# Designing a nanobody against a DUF6948 protein

The target is a bacterial DUF6948 domain-containing protein.

Target sequence: MIGKTCIIRTNSAGVFLGTVKERKGKEVLLTDARRIWYWDGAATLSQLANEGTSKPGNCKFPAPVAEVLLTEAIEIIPATEAAIASIAAVPAWKK

Starting nanobody: EVQLVESGGGLVQAGGSLRLSCVASGITIGDNNLAWYRQPPGNERDWVATIVGGKLYYADSVKGRFTVSRDNAKNTLYLQMNSLEPEDTATYYCWDYNNGIWGQGTLVTVSS

The predicted pose of the binder on its target:
């Protein structure tokens, strides 16, 4: 997992796409991390990790942050290059 | 209204080259995130390449052979395809991530 770009579901802080820099127990340090606040165009995180989104305009993904430490990761799914490109291409959601 | 119109498809021999064009209206090509996909006969659409700002992403099957570029003056996205193989035979589509719009497609047939 280290060095791979993954989708991470956390117990209570939501879902992220990011590059895994470090792991210890349930903790995951991500770089270039993008929160997946709401997604459409994929039935599950598995489909999102394999294919990306078919409805990027309906997704709510803020601009990435340089680092985030997730304190309670519950699943880590490596993303395909297609999914990474798709998620990167979603316009930034901001208010 | 946003429209994407692909052209430049045709029949080409293996080892040959072809350049596809995607002319956009209703958007400015340089402001949007765009991709090329392809659909081989009887199969689902496969991702080929994506451009996000100045960053380029390519499927492993095309890396080193295909190049994406844009011409902002002509509002056109290009796919330069070199060293074509029969497996590259497909209908090629332009996709605009920002609006969720596909072009109509252009057929590329690579003969052995």
């Amino acid at each position: 997992m280290i060095g791979k770009t993954c989708i991470i579901r956390t117990n209570s802080a939501g879902v992220f796409l990011g590059t895994v820099k470090e792991r210890k127990g349930k903790e995951v340090l991500l770089t270039d991390a993008r929160r997946i606040w709401y997604w459409d165009g994929a039935a599950t995180l598995s489909q999102l990790a394999n294919e990306g989104t078919s409805k990027p305009g309906n997704c709510k993904f803020p601009a990435p942050v340089a680092e985030v430490l997730l304190t309670e990761a519950i699943e880590i799914i490596p993303a395909t290059e297609a999914a990474i490109a798709s998620i990167a291409a979603v316009p930034a959601w901001k208010k | 209204e946003v429209q994407l119109v692909e052209s430049g498809g045709g029949l080409v021999q293996a080892g040959g080259s072809l350049r596809l064009s995607c002319v956009a209206s209703g958007i400015t090509i340089g402001d949007n995130n765009l991709a090329w996909y392809r659909q081989p006969p009887g199969n689902e659409r496969d991702w080929v390449a994506t451009i996000v700002g100045g960053k380029l992403y390519y499927a492993d099957s095309v890396k080193g052979r295909f190049t994406v570029s844009r011409d902002n003056a002509k509002n056109t996205l290009y796919l330069q395809m070199n060293s074509l193989e029969p497996e590259d035979t497909a209908t090629y589509y332009c996709w605009d991530y920002n609006n969720g719009i596909w072009g109509q497609g252009t057929l590329v047939t690579v003969s052995s």

Every structure and binding effect here is a computer prediction, not a measurement.

1. Nanobody G54, in CDR2, has no steady contact with the target. Does binding survive G54→E intact? Yes, and it is predicted to improve. The glutamate makes no steady contact either, so contacts do not explain the gain. This variant becomes the incumbent, the design on which further swaps are made.

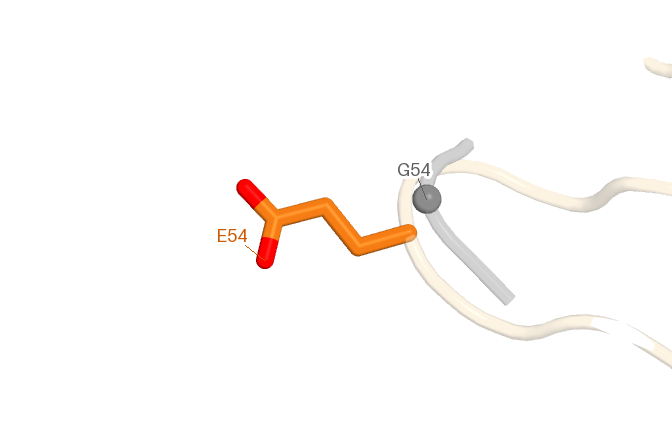
G54→E, with the old residue gray and the new one orange; target residues, otherwise blue, are too distant to appear. Dashes in these pictures mark polar contacts in a single prediction; the text counts only contacts that most of the models share.

2. Y97, in CDR3, rests against target P56, S86 and A89. Does Y97→E leave the target bound more firmly than the incumbent does? No, far less firmly in the prediction. No reliable pose emerges, perhaps because a charged carboxylate is a poor substitute for a ring on this largely nonpolar patch. Y97 stays.

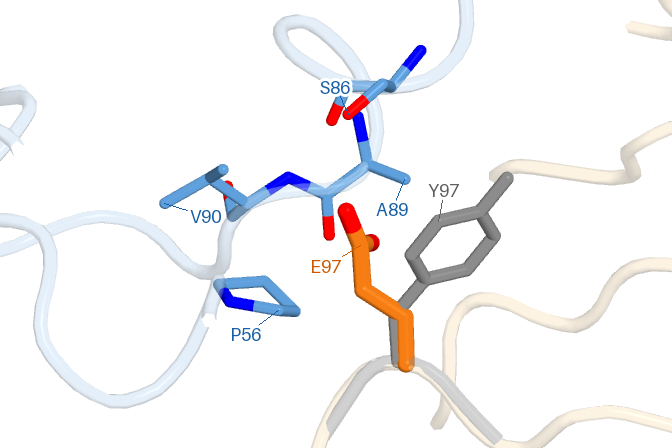
Y97→E laid onto the earlier pose, with target P56, S86, A89 and V90.

3. N32, in CDR1, makes no lasting target contact. Is N32→H likely to strengthen binding? No, it is predicted to be about neutral. Histidine also finds no partner, and nanobody N98 loses its contact with target P91 at little apparent cost. The swap is not kept.

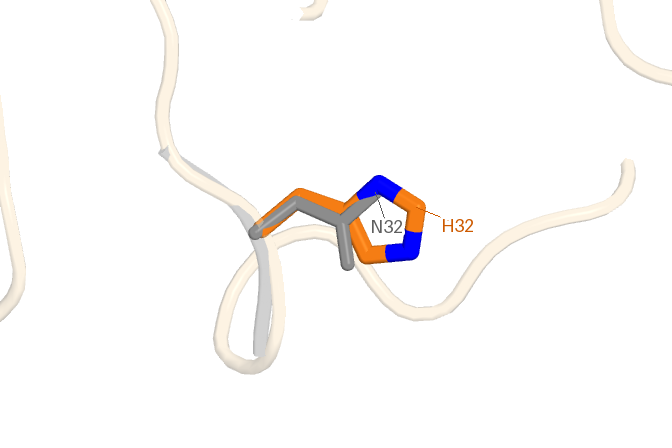
N32→H, with no target residue near enough to draw.

4. V52, in CDR2, touches target A89. Would trading the incumbent for the V52→F variant improve our hit? No, it is a large predicted setback. The nanobody cannot be placed with confidence, which suggests that a phenyl ring is too big for the space valine fills. V52 stays.

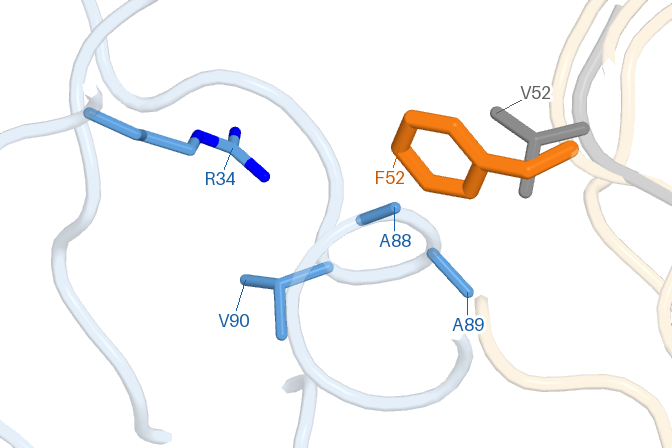
V52→F laid onto the earlier pose, with target R34, A88, A89 and V90.

5. N98, in CDR3, lies against target P91. Does binding survive N98→F intact? No, it is predicted to weaken. Phenylalanine still meets P91, and aromatic rings often pair well with proline, so the contacts leave the loss unexplained. The incumbent stands.

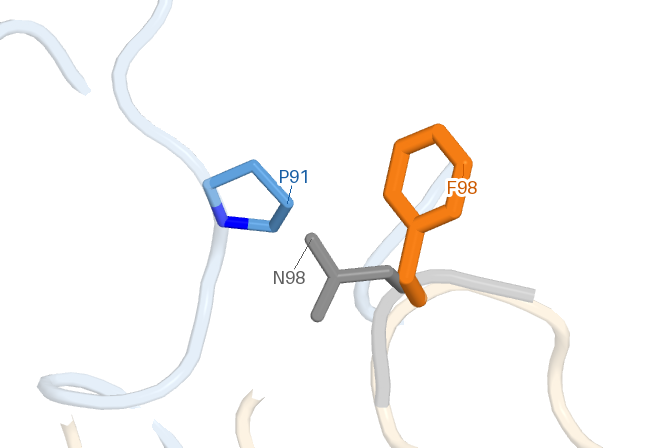
N98→F beside target P91.

6. Does V52→L, at the nanobody valine touching target A89, give a firmer hold than the incumbent has? No, the modelled hold is far weaker. Leucine reaches both A88 and A89, but nanobody W95 loses target P56 and N98 loses target P91. The longer side chain may shift the nanobody enough to loosen CDR3. The swap is dropped.

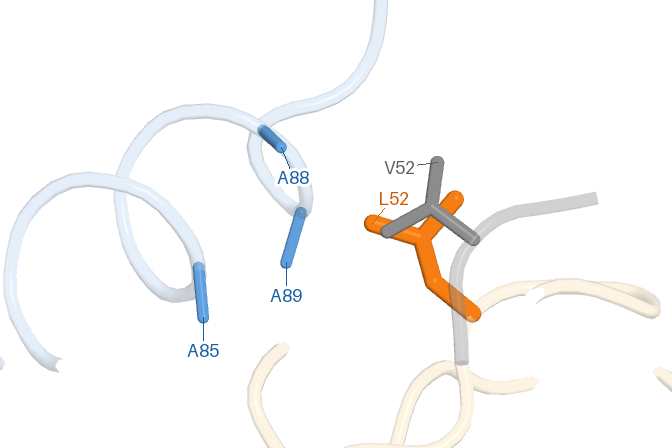
V52→L with target A85, A88 and A89.

7. N33, in CDR1, sits against target A89 and hydrogen-bonds to its backbone. Is N33→L likely to strengthen binding? No, it is expected to weaken it greatly, and no dependable pose is found. Leucine is similar in size but lacks the amide, so the missing hydrogen bond is a likely cause. N33 stays.

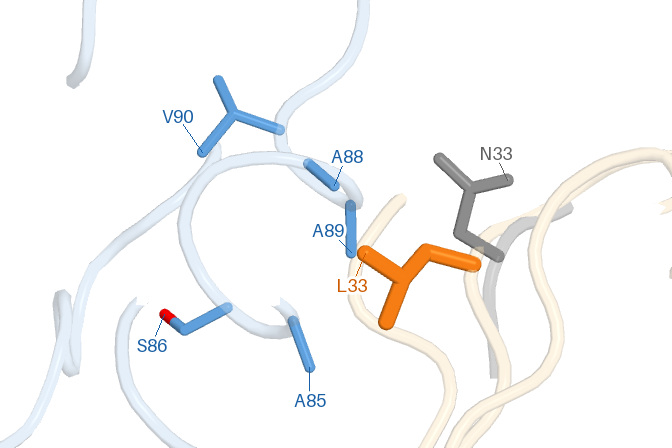
N33→L overlaid on the earlier pose, with target A85, S86, A88, A89 and V90.

8. Would Y97→K, replacing the nanobody ring that covers target P56, S86 and A89, improve our hit? No, the prediction is a large setback. The pose becomes uncertain, as it does with glutamate. Since both charges fare badly, the patch probably prefers a broad, uncharged side chain. The incumbent stands.

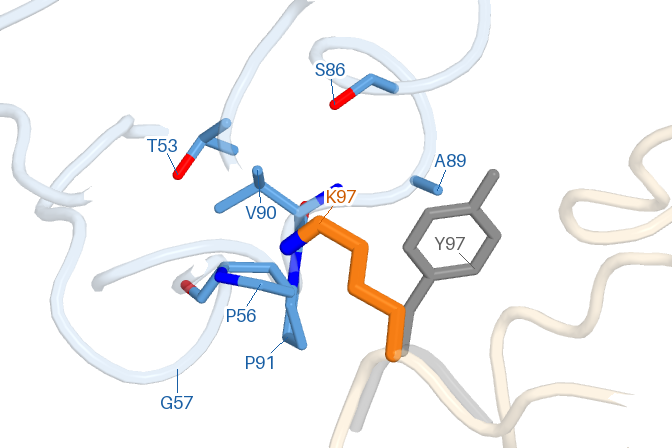
Y97→K overlaid on the earlier pose, with target residues including P56, S86 and A89.

9. W95, in CDR3, leans on target P56. Does binding survive W95→Y intact? Yes, and computed binding improves. Tyrosine only grazes P56, while nanobody K55 gains a salt bridge to target D32. The smaller ring may let the nanobody settle in a way that brings those charges together. The incumbent now carries G54→E + W95→Y.

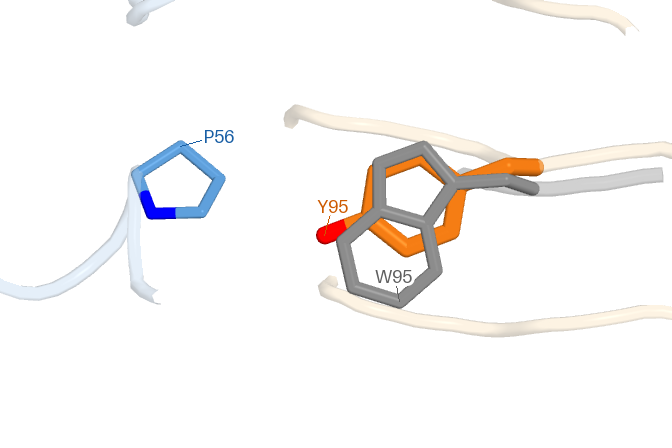
W95→Y beside target P56.

10. In this incumbent, Y97 contacts target P56 and A89. Does Y97→H leave the target bound more firmly? No, less firmly, by prediction. Histidine keeps both contacts, but the bridge from nanobody K55 to target D32 disappears. Its smaller, more polar ring seems to do only part of tyrosine's job. Y97 stays.

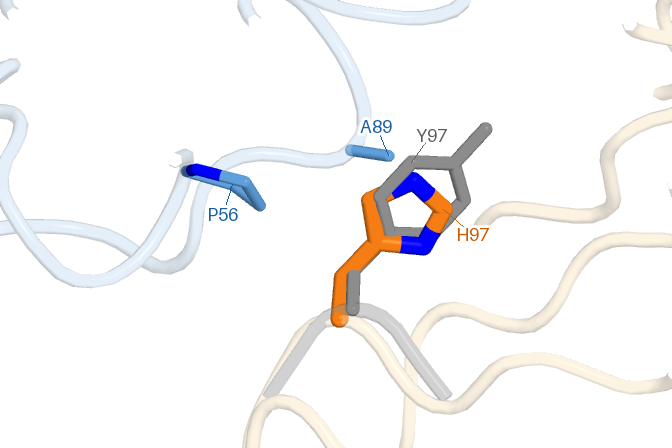
Y97→H with target P56 and A89.

11. Is Y97→L, at the same nanobody position over target P56 and A89, likely to strengthen binding? No, predicted binding falls sharply, and the model gives no trustworthy pose. Hydrophobicity alone appears insufficient here, and a flat ring probably fits better than a branched chain. The swap is discarded.

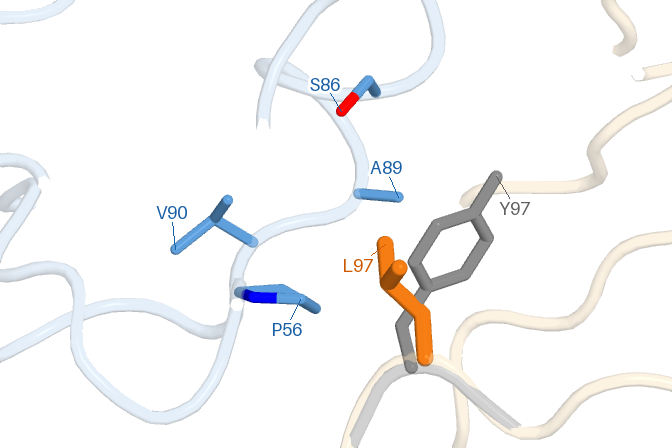
Y97→L laid onto the earlier pose, with target P56, S86, A89 and V90.

12. Nanobody V52 still touches target A89. Would V52→L improve our hit now that Y95 is present? No, it is again a large predicted setback. Leucine meets A88 and A89, and nanobody K63 gains a salt bridge to target E81, though nanobody D60 brings a like charge near that glutamate. Nanobody K55, Y57 and N98 lose target D32, A88 and P91, respectively. The added bulk seems to displace the nanobody here too, and V52 stays.

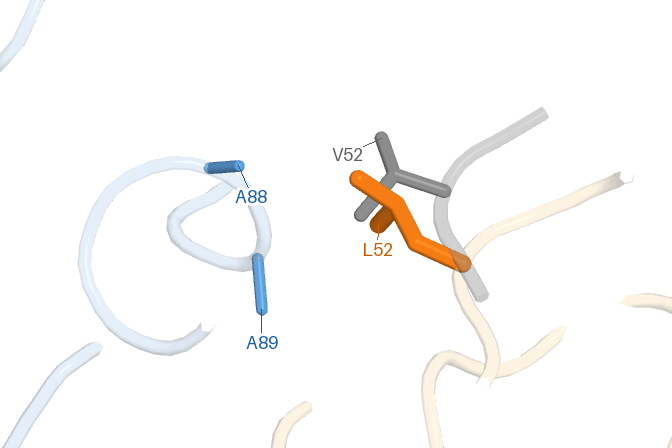
V52→L with target A88 and A89.

13. T50, in CDR2, rests on target A85. Does binding survive T50→L intact? Yes, it is predicted to be about the same. Leucine spans A85, A88 and A89, nanobody Y97 reaches target P91, and target E81 gains both a salt bridge with nanobody K63 and a like-charged neighbor in D60. Meanwhile, nanobody W47 loses target E81 and A82, and V52 loses target A89. The gains and losses plausibly cancel, and the incumbent keeps T50.

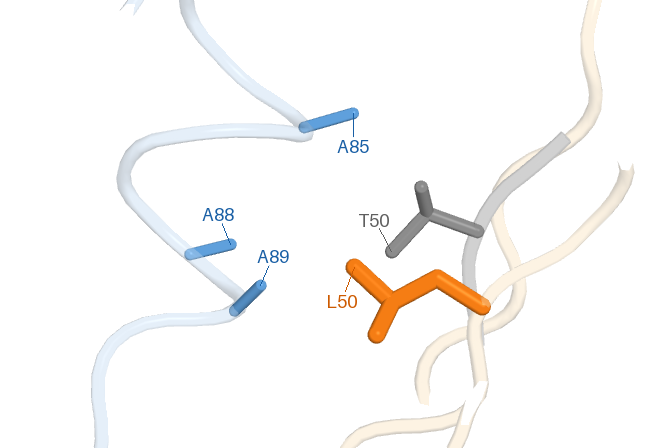
T50→L with target A85, A88 and A89.

14. Nanobody Y95 just brushes target P56. Does Y95→F leave the target bound more firmly? No, about as firmly in the model. Phenylalanine makes fuller contact with P56 without a clear benefit, and the tyrosine hydroxyl appears dispensable. Y95 is retained.

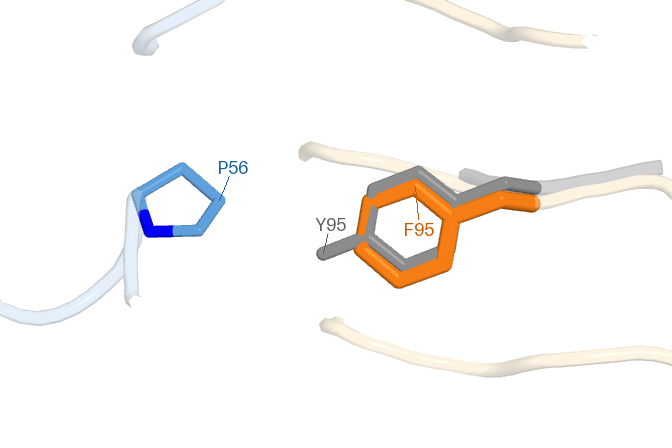
Y95→F beside target P56.

15. Is V52→F, at the nanobody's contact with target A89, likely to strengthen binding with Y95 in place? No, it is predicted to weaken it severely. Once more there is no convincing pose, so the smaller residue at 95 apparently makes no room for a ring at 52. The incumbent stands.

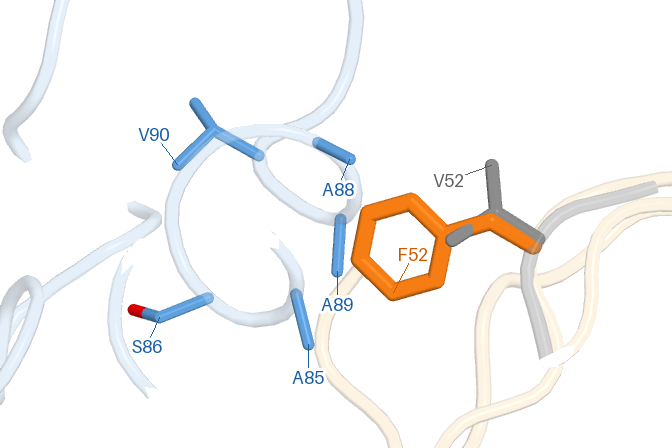
V52→F overlaid on the earlier pose, with target A85, S86, A88, A89 and V90.

16. Would Y95→E, replacing the nanobody tyrosine that skims target P56, improve our hit? No, it is a large computed setback. Glutamate holds no steady target contact. Although the ring touches the target so lightly, it may help shape CDR3, or a charge may be costly at this spot. Y95 stays.

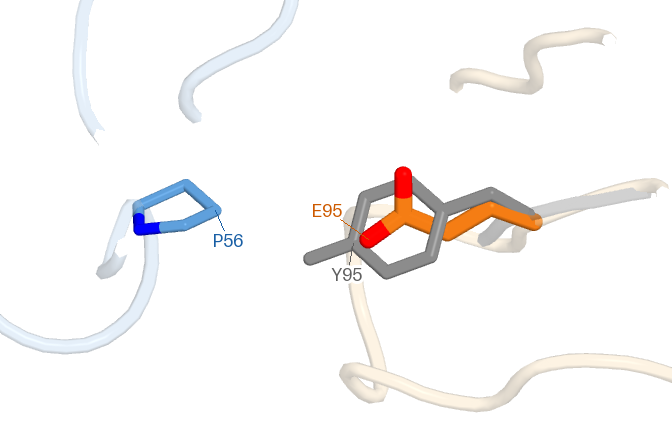
Y95→E with target P56.

17. Nanobody N98 sits against target P91. Does binding survive N98→Y intact? No, it weakens in the prediction. Tyrosine keeps the P91 contact, as phenylalanine does, and the contacts offer no reason why either ring does worse than asparagine. N98 stays.

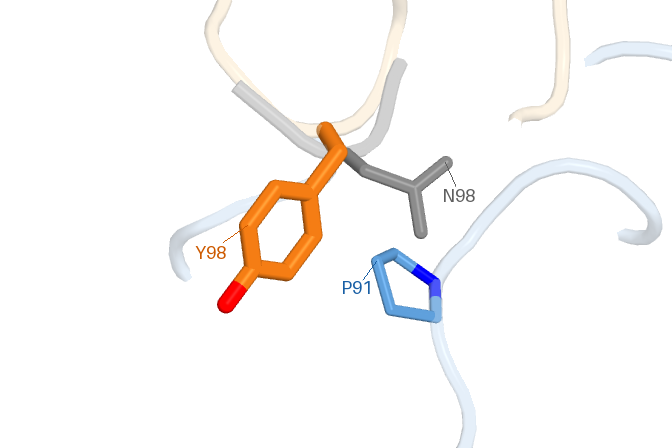
N98→Y beside target P91.

18. G100, in CDR3, has no stable contact with the target. Does G100→E leave the target bound more firmly than the incumbent does? Yes, more firmly, as modelled. Glutamate lies along target K55 and P56 and hydrogen-bonds to the backbone of G57. These added contacts probably explain the gain, with the side chain's carbons providing packing and its carboxylate accepting the hydrogen bond. The swap is kept.

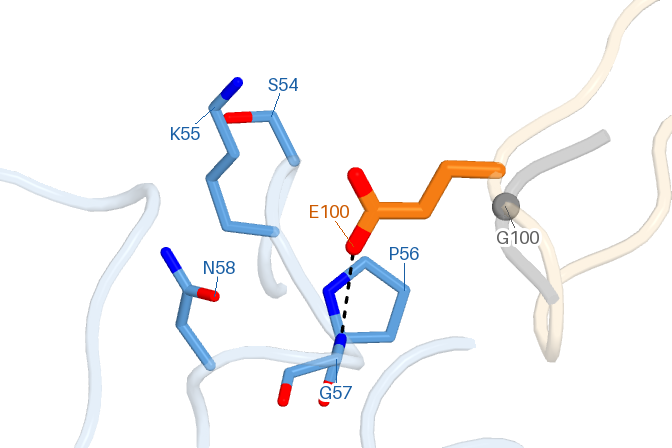
G100→E with target S54, K55, P56, G57 and N58.

The best design overall carries G54→E + W95→Y + G100→E and is predicted to bind far better than the starting nanobody.

Final nanobody: EVQLVESGGGLVQAGGSLRLSCVASGITIGDNNLAWYRQPPGNERDWVATIVGEKLYYADSVKGRFTVSRDNAKNTLYLQMNSLEPEDTATYYCYDYNNEIWGQGTLVTVSS

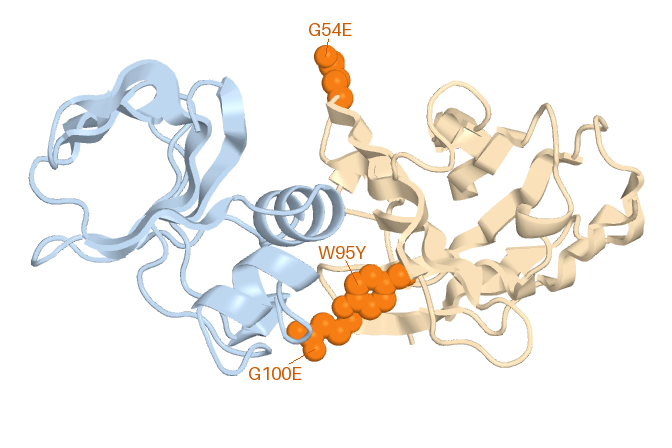
The final complex, with the target pale blue, the nanobody pale orange and the side chains that differ from the start as orange spheres.

The predictions favor a binder that covers two parts of this target: the alanine-rich helix from E81 to A89, and the patch from K55 to G57. Along the helix, nanobody framework residue W47 meets E81, A82 and A85, T50 meets A85, V52 meets A88 and A89, and Y57 meets I84, A85 and A88. Nanobody N33 adds a hydrogen bond to the backbone of A89. Alanines leave little room between their backbone and a partner, which may be why a small valine at 52 and an amide at 33 suit this surface. Position 50 accepts either threonine or leucine.

In CDR3, the predictions favor tyrosine at 97, spanning target P56 and A89, and glutamate at 100, reaching the backbone of target G57. They also favor a single aromatic ring at 95, asparagine over an aromatic at 98, and glutamate over glycine at CDR2 position 54, although none of these three is a steady contact in the final model. The nanobody swaps they argue against are leucine or phenylalanine at 52, leucine at 33, glutamate at 95, and a charged or aliphatic side chain at 97, where even histidine falls short of tyrosine.